Biochemist: What is the target, and what binder do we start with?

Structural biologist: The target is ApaG from Roseateles, annotated as a Co2+/Mg2+ efflux protein. The site is a face of strands and adjoining loops, mixing hydrophobic and polar side chains. Our starting design is a helical minibinder. Every structure and binding outcome here is computed rather than measured.

Biochemist: The target sequence reads: MANPQIKCTVLVQVLPEQTDAQQGVHAFSYQITLENTGDIAAQVIARHWHITDARGFEQTVDGLALVGHQPLLAPGQKFQYSSWAQIATPQGSMHGRLLCVTEEAEIFYTEIPEFMLADSGALH

The starting binder reads: SLIEEMKEIIEIAEKYGGKSEDIAEALKKRIIELFLKALAAYSKDGENAEKIRKFQKRVLKKMSLEELKDFLKEVLELMEKQRDI

The predicted pose of the binder on its target:
Amino acid sequence: MANPQIKCTVLVQVLPEQTDAQQGVHAFSYQITLENTGDIAAQVIARHWHITDARGFEQTVDGLALVGHQPLLAPGQKFQYSSWAQIATPQGSMHGRLLCVTEEAEIFYTEIPEFMLADSGALH
Amino acid sequence: SLIEEMKEIIEIAEKYGGKSEDIAEALKKRIIELFLKALAAYSKDGENAEKIRKFQKRVLKKMSLEELKDFLKEVLELMEKQRDI
Repeated sequence: MANPQIKCTVLVQVLPEQTDAQQGVHAFSYQITLENTGDIAAQVIARHWHITDARGFEQTVDGLALVGHQPLLAPGQKFQYSSWAQIATPQGSMHGRLLCVTEEAEIFYTEIPEFMLADSGALH
Repeated sequence: SLIEEMKEIIEIAEKYGGKSEDIAEALKKRIIELFLKALAAYSKDGENAEKIRKFQKRVLKKMSLEELKDFLKEVLELMEKQRDI
């Protein structure tokens, strides 16, 4: 039996030039690195994101492709892309899932556990 | 529109997909065609476009009519929620 598995790691950075705290605009980039850690080739074709700000306001980002890409990953291959999000508070969080299909036509979701939208440079 | 065609073929597949093997094969061919159009509509042009389309077609041909119908429904929901990045 094939074992499909896509690992996702996330690097978040604040976008200070696109942030305007007096207008309630806080922008962040997120860099996603996908790695096929399974034993079967798989294609990532879509994403579902859930974004929550510190006041509990929720928004979703759903759609086909990852910034126009539908990467086909053989075992051990990686794909990296960046996108951005805007929230009304200085901090928030995201989580989501990616829709994938294997070369044997198995459909699966890769879950992306919650990660913070925050300035990570603080000592505390 | 492509979204309207996808909705229509899903309804037809739900109603008629079990009537005969010939009907099921015709519906599969149409669903695969619409699926490939949908995936291509949100893809950038690039050197790997033909390789990716060939992979997608090969994978979709392995699916049953019911699997194709369910997968197309999921893609349709994503297209209706699609936000520009």

For the first step, how does the binder mutation Gln82→Asn alter recognition of the target?

Structural biologist: Predicted recognition worsens. In the binder's tail, Gln82 lies against target Gly63 and hydrogen-bonds to the backbone of Leu64. Asn keeps the bond but loses the Gly63 contact, probably because it is shorter, and binder Leu39 also leaves Leu64. We keep the starting design as the parent sequence.

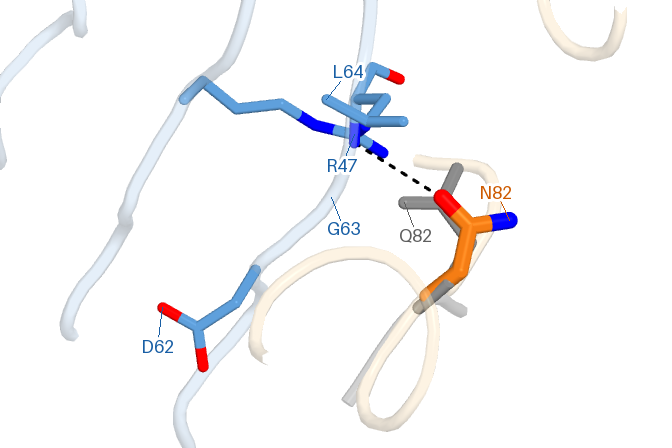
Gln82→Asn near target Arg47, Asp62, Gly63 and Leu64, with the old side chain gray, the new one orange and target residues blue. Dashes in these pictures mark polar contacts in a single prediction; the description keeps to bonds found in a majority of the models.

Biochemist: What's the binding outcome of Arg83→Gln, next door?

Structural biologist: A predicted improvement. Arg83 hydrogen-bonds to the backbone of target Thr60, whereas Gln makes no steady contact in this model, so the contacts don't explain the gain. Gln83 joins the parent sequence.

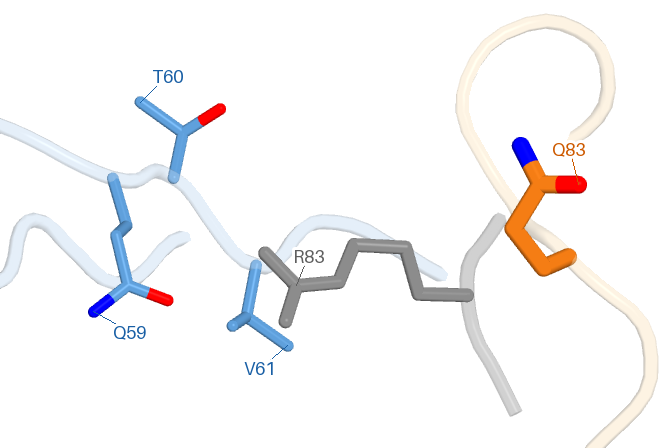
Arg83→Gln beside target Gln59, Thr60 and Val61.

Biochemist: Would Phe71→Met, in the fourth helix, be a step backward or forward?

Structural biologist: A long way backward for predicted binding. Phe71 covers a hydrophobic patch formed by target Ile45, Leu99, Val101 and Ile107. Met holds only Ile107, although binder Leu39 picks up Ile45. A slender, flexible chain seems a poor substitute for the broad ring, so Phe stays.

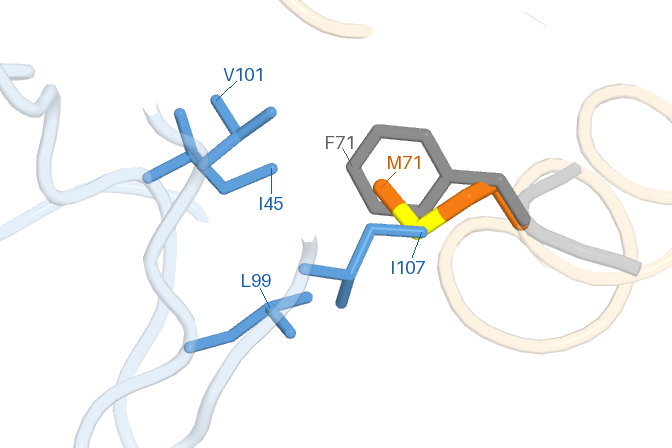
Phe71→Met with target Ile45, Leu99, Val101 and Ile107.

Biochemist: Does Phe55→Trp, in the third helix, improve binding, or is it a liability?

Structural biologist: Neither; it's predicted to be neutral. Phe55 rests against target Gln43, Leu72 and Glu103. Trp keeps those and adds Ala42 and Thr102. Elsewhere, binder Leu39 gains target Ile45, while binder Lys62 loses Ala105. There appears to be room for a larger ring but no net reward, and we retain Phe.

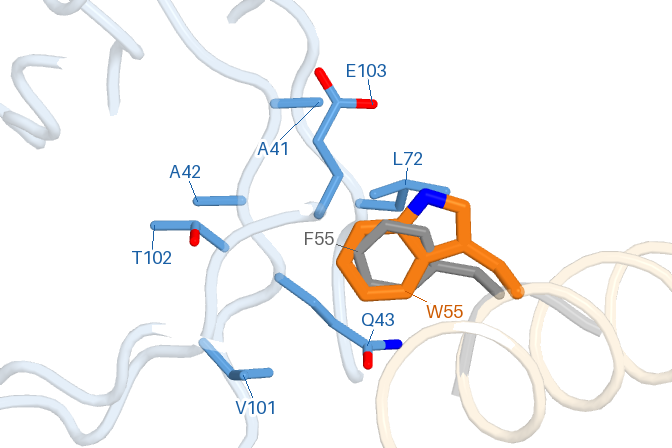
Phe55→Trp among target Ala41, Ala42, Gln43, Leu72, Val101, Thr102 and Glu103.

Biochemist: After Ile85→Trp, at the very end of the chain, does the binder hold the target more or less avidly?

Structural biologist: Apparently neither; modelled binding looks unchanged. Ile85 has no lasting contact. Trp leans on target Val61 and hydrogen-bonds through its backbone to Arg47. Perhaps securing a mobile terminus costs about as much as these contacts return. The mutation isn't carried forward.

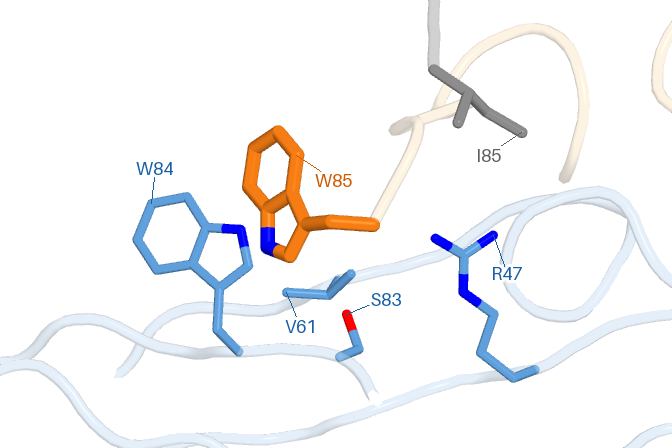
Ile85→Trp near target Arg47, Val61, Ser83 and Trp84, with the old binder laid onto the new pose.

Biochemist: Does binding get worse or better with Phe55→Glu and Ile85→Val together?

Structural biologist: Much worse, the prediction says. Glu55 keeps target Leu72, loses the ring's contact with Gln43, and puts a negative charge near target Glu103. Val85, like Ile, finds no steady partner. Binder Arg53 and Arg58 gain hydrogen bonds, but Phe71 and Leu78 lose some packing. Ring loss and repulsion are plausible causes, though the pair prevents firm attribution. We keep neither.

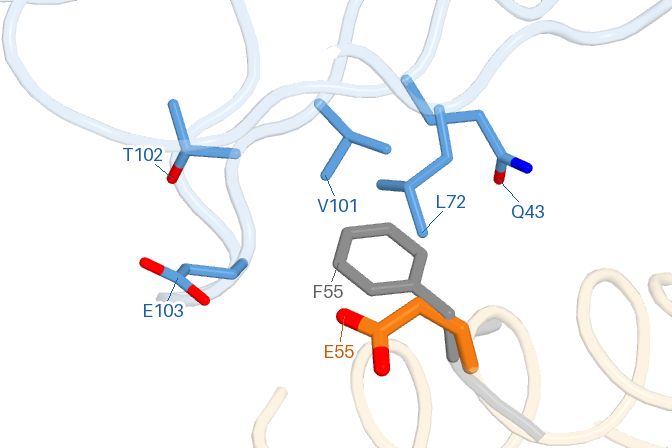
Phe55→Glu with target Gln43, Leu72, Val101, Thr102 and Glu103.

Biochemist: How does Phe55→Leu alone affect recognition?

Structural biologist: Computed recognition worsens sharply. Leu only grazes target Leu72 and loses Gln43 and Glu103, while binder Lys62 comes off Ala105. Since Trp is tolerated, I infer that this position needs a broad aromatic face, and that hydrophobicity alone is insufficient. Phe remains.

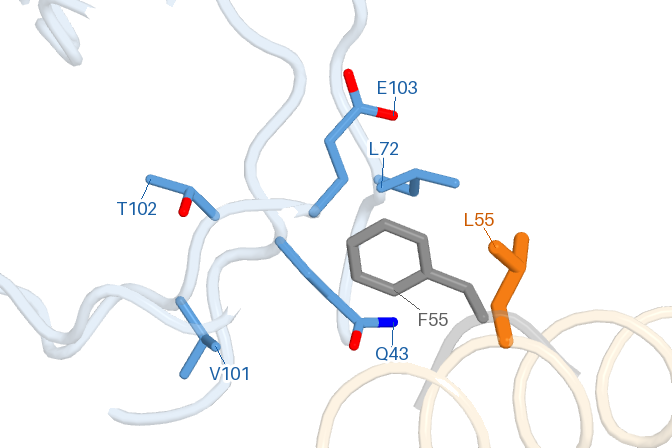
Phe55→Leu beside target Gln43, Leu72, Val101, Thr102 and Glu103.

Biochemist: What comes of combining Phe71→Tyr and Gln82→Phe?

Structural biologist: A large reduction in predicted binding. Tyr71 retains only Ile107 of the target's hydrophobic patch, where its hydroxyl may be hard to accommodate. Phe82 lies against target Asp62 and Gly63, but its side chain cannot supply the hydrogen bond to Leu64. Binder Leu78 also loses target Ala46, His48 and Gly63. Either mutation could be responsible, and both are dropped.

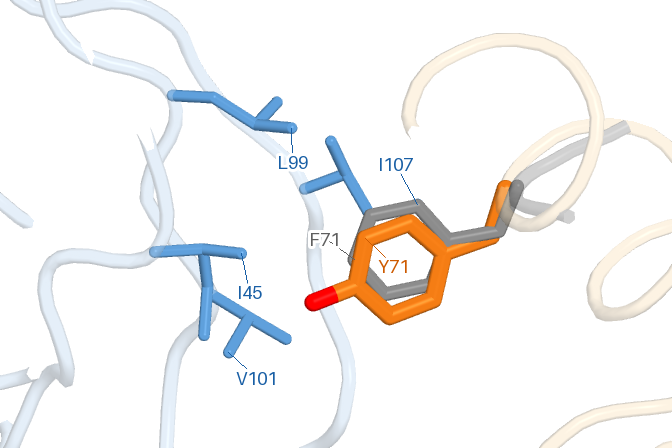
Phe71→Tyr with target Ile45, Leu99, Val101 and Ile107.

Biochemist: Would Ala38→Val, in the second helix, move this binder backward or forward?

Structural biologist: Backward; modelled binding worsens. Both Ala and Val merely brush target Leu64. With Val, however, binder Leu39 loses Leu64, and Leu78 loses target Ala46 and His48. The branched side chain may nudge the helices out of position. Ala stays.

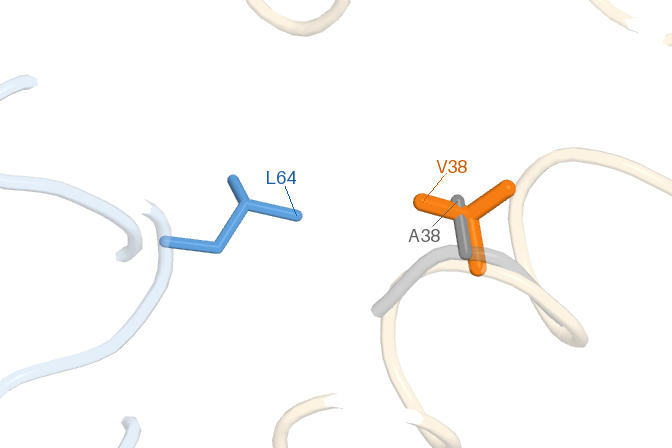
Ala38→Val beside target Leu64.

Biochemist: Does pairing Asp45→Ser with Phe55→Leu help binding, or is it a liability?

Structural biologist: It's a serious predicted liability. Binder position 45, in the loop after the second helix, has no steady contact as either Asp or Ser here. Leu55 touches target Leu72 but again misses Gln43 and Glu103, while binder Leu39 adds packing against Gln70. Leu55 alone already gives a large drop, so we can say only that Ser doesn't rescue it. Neither is retained.

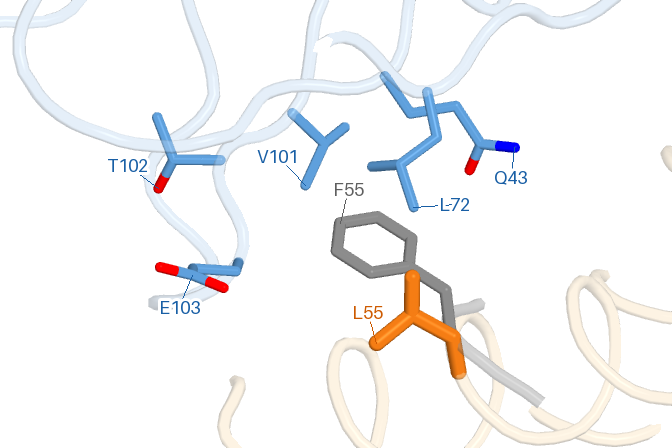
Phe55→Leu, from the paired mutation, with target Gln43, Leu72, Val101, Thr102 and Glu103.

Biochemist: After Glu74→Gly, in the fourth helix, is binding more or less avid?

Structural biologist: Far less avid, going by the prediction. Glu74 lies against target Leu99 and Tyr109 and hydrogen-bonds to that tyrosine, a useful combination at the edge of a hydrophobic patch. Gly loses all of this, and binder Leu78 loses target Ala46. Glycine may also loosen the helix. We keep Glu.

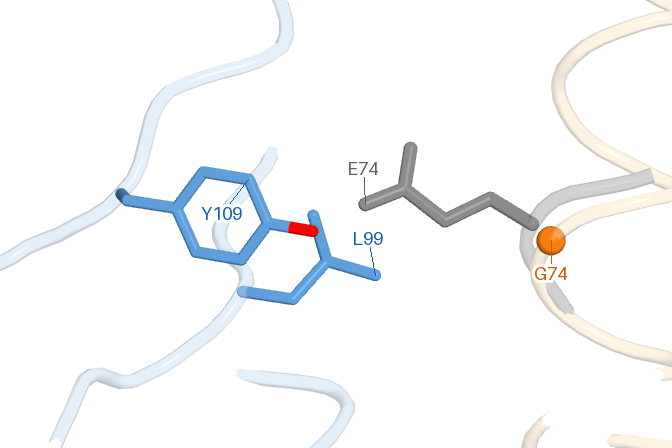
Glu74→Gly with target Leu99 and Tyr109.

Biochemist: Is binding worse or better with Tyr42→Gly plus Lys62→Asp?

Structural biologist: Most likely much worse, as modelled. Tyr42, in the second helix, covers target Leu64, whereas Gly just skims Gly68. Lys62, in the third, hydrogen-bonds to the backbone of target Glu103 and rests on Glu104 and Ala105. Asp scarcely reaches Ala105 and brings negative charge toward an acidic loop. Binder Lys44 and Arg58 gain hydrogen bonds, but Leu39, Phe71 and Leu78 each lose contact with part of the site. We can't divide the blame, and both mutations are discarded.

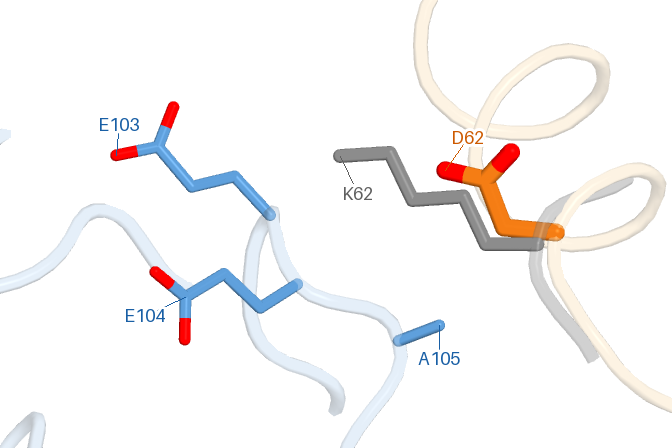
Lys62→Asp beside target Glu103, Glu104 and Ala105.

Biochemist: How do Ala38→Gly and Glu74→Gly together change recognition?

Structural biologist: Predicted recognition falls steeply. Gly38 stays marginally in touch with target Leu64, as Ala does, while Gly74 again gives up Leu99 and Tyr109. Binder Leu39 loses its backbone hydrogen bond to target Gln70, Lys62 loses Ala105, and Phe71 loses Ile45. Gly74 is very damaging by itself, so Gly38's own effect is unresolved. The parent sequence stands.

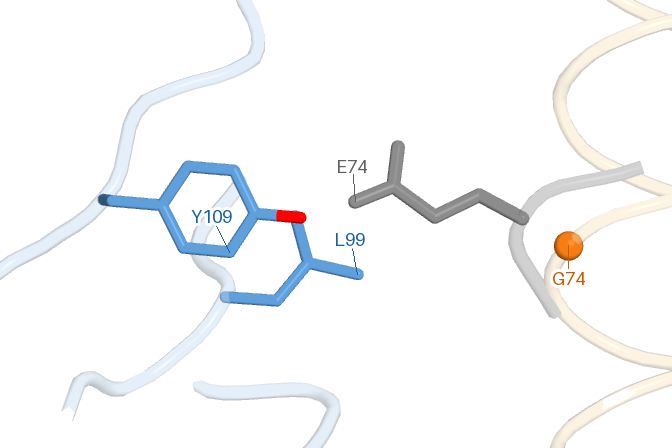
Glu74→Gly, from the paired mutation, near target Leu99 and Tyr109.

Biochemist: What's the outcome of Ile52→His with Ile85→Gln?

Structural biologist: An improvement in computed binding. In the third helix, Ile52 has only glancing contact with target Gln43 and Gln70. His hydrogen-bonds to the Gln70 backbone and sets its ring against Leu72. At the previously unattached terminus, Gln85 lies against target Val61 and Trp84, hydrogen-bonds to the Trp84 backbone, and bonds to Arg47 through its own backbone. Binder Leu39 also gains target Ile45. Both new side chains can pack and hydrogen-bond, which may explain the gain, but neither is tested alone. Both enter the parent sequence.

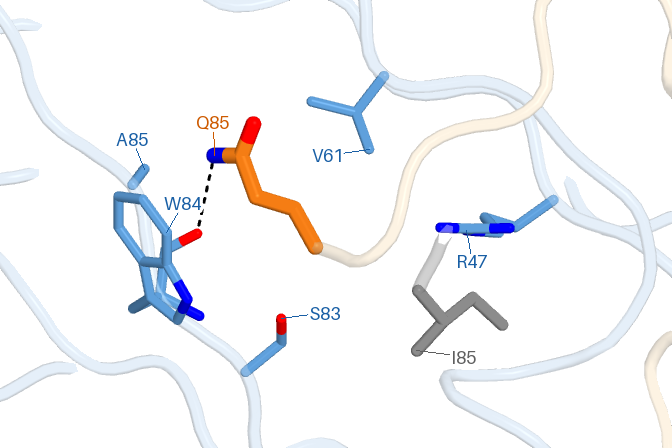
Ile85→Gln near target Arg47, Val61, Ser83, Trp84 and Ala85, with the old binder laid onto the new pose.

Biochemist: Would Gln83→Ala now be a step backward or forward?

Structural biologist: More like standing still, in the prediction. In this parent sequence, Gln83 does engage the target, its side chain hydrogen-bonding to the backbones of Thr60 and Asp62. Ala loses those bonds but keeps the Val61 contact and its own backbone bonds to Arg47 and Asp62. Binder Gln85 adds a backbone bond to target Ser83. The main chain seems to do much of the work here. Gln stays.

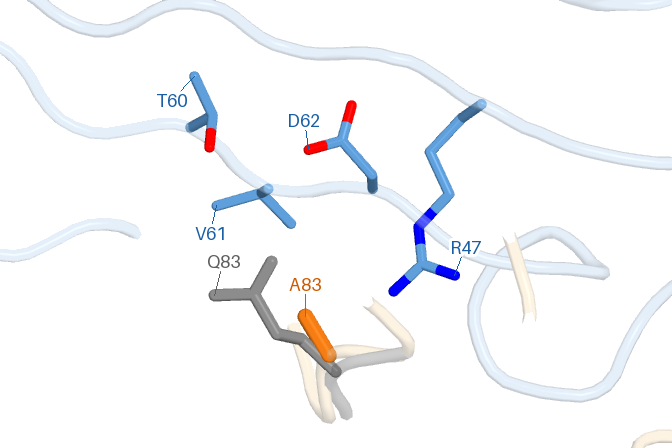
Gln83→Ala with target Arg47, Thr60, Val61 and Asp62.

Biochemist: Is Lys62→His an asset to binding or a liability?

Structural biologist: Neither; it's modelled as neutral. His loses the lysine's hydrogen bond to target Glu103 and its contact with Glu104, and only brushes Ala105. Those interactions therefore look dispensable, perhaps because they are exposed to water. That also cautions against blaming the earlier paired result on lost lysine contacts. We keep Lys.

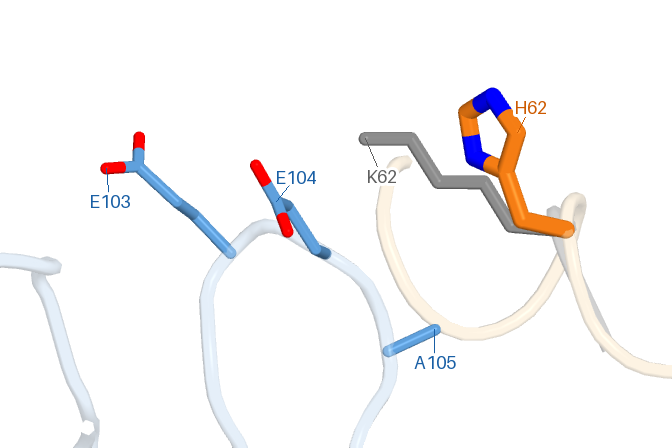
Lys62→His beside target Glu103, Glu104 and Ala105.

Biochemist: Which design comes out best overall?

Structural biologist: The one carrying Ile52→His, Arg83→Gln and Ile85→Gln. It is predicted to bind far better than the start, with a confidently modelled interface.

Its sequence is: SLIEEMKEIIEIAEKYGGKSEDIAEALKKRIIELFLKALAAYSKDGENAEKHRKFQKRVLKKMSLEELKDFLKEVLELMEKQQDQ

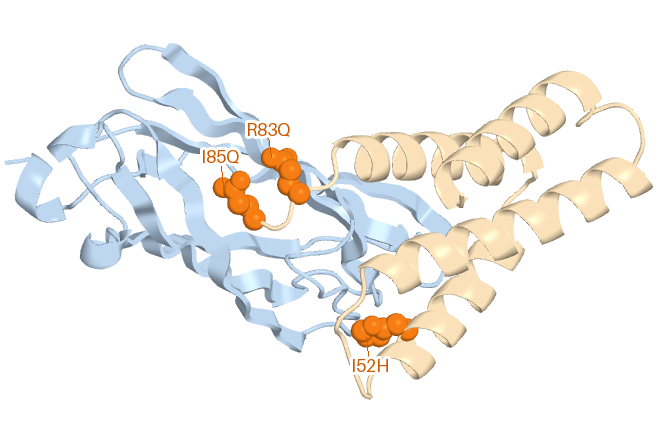
The whole final complex, with the target pale blue, the binder pale orange and side chains that differ from the start as orange spheres.

Biochemist: So what does this target want from a binder?

Structural biologist: The predictions favor Phe at binder position 71, over target Ile45, Leu99, Val101 and Ile107, and a broad aromatic, Phe or Trp, at 55, against Gln43, Leu72 and Glu103. They favor Glu74 beside target Tyr109, and Gln82 reaching the Leu64 backbone. Binder Leu39, Tyr42, Val75, Leu78 and Met79 surround target Leu64 in the model, though none is tested singly.

At the margins, they favor His52 and Gln85 as a pair, both hydrogen-bonding to target backbone. Position 83 prefers Gln to Arg and accepts Ala in the final setting, while 62 accepts Lys or His.

They argue against trading the ring at 55 for Leu or the ring at 71 for Met, shortening 82, placing Val at 38 or putting Gly at 74. Acidic side chains facing target Glu103 and Glu104 also look unwise, although that evidence comes only from paired mutations.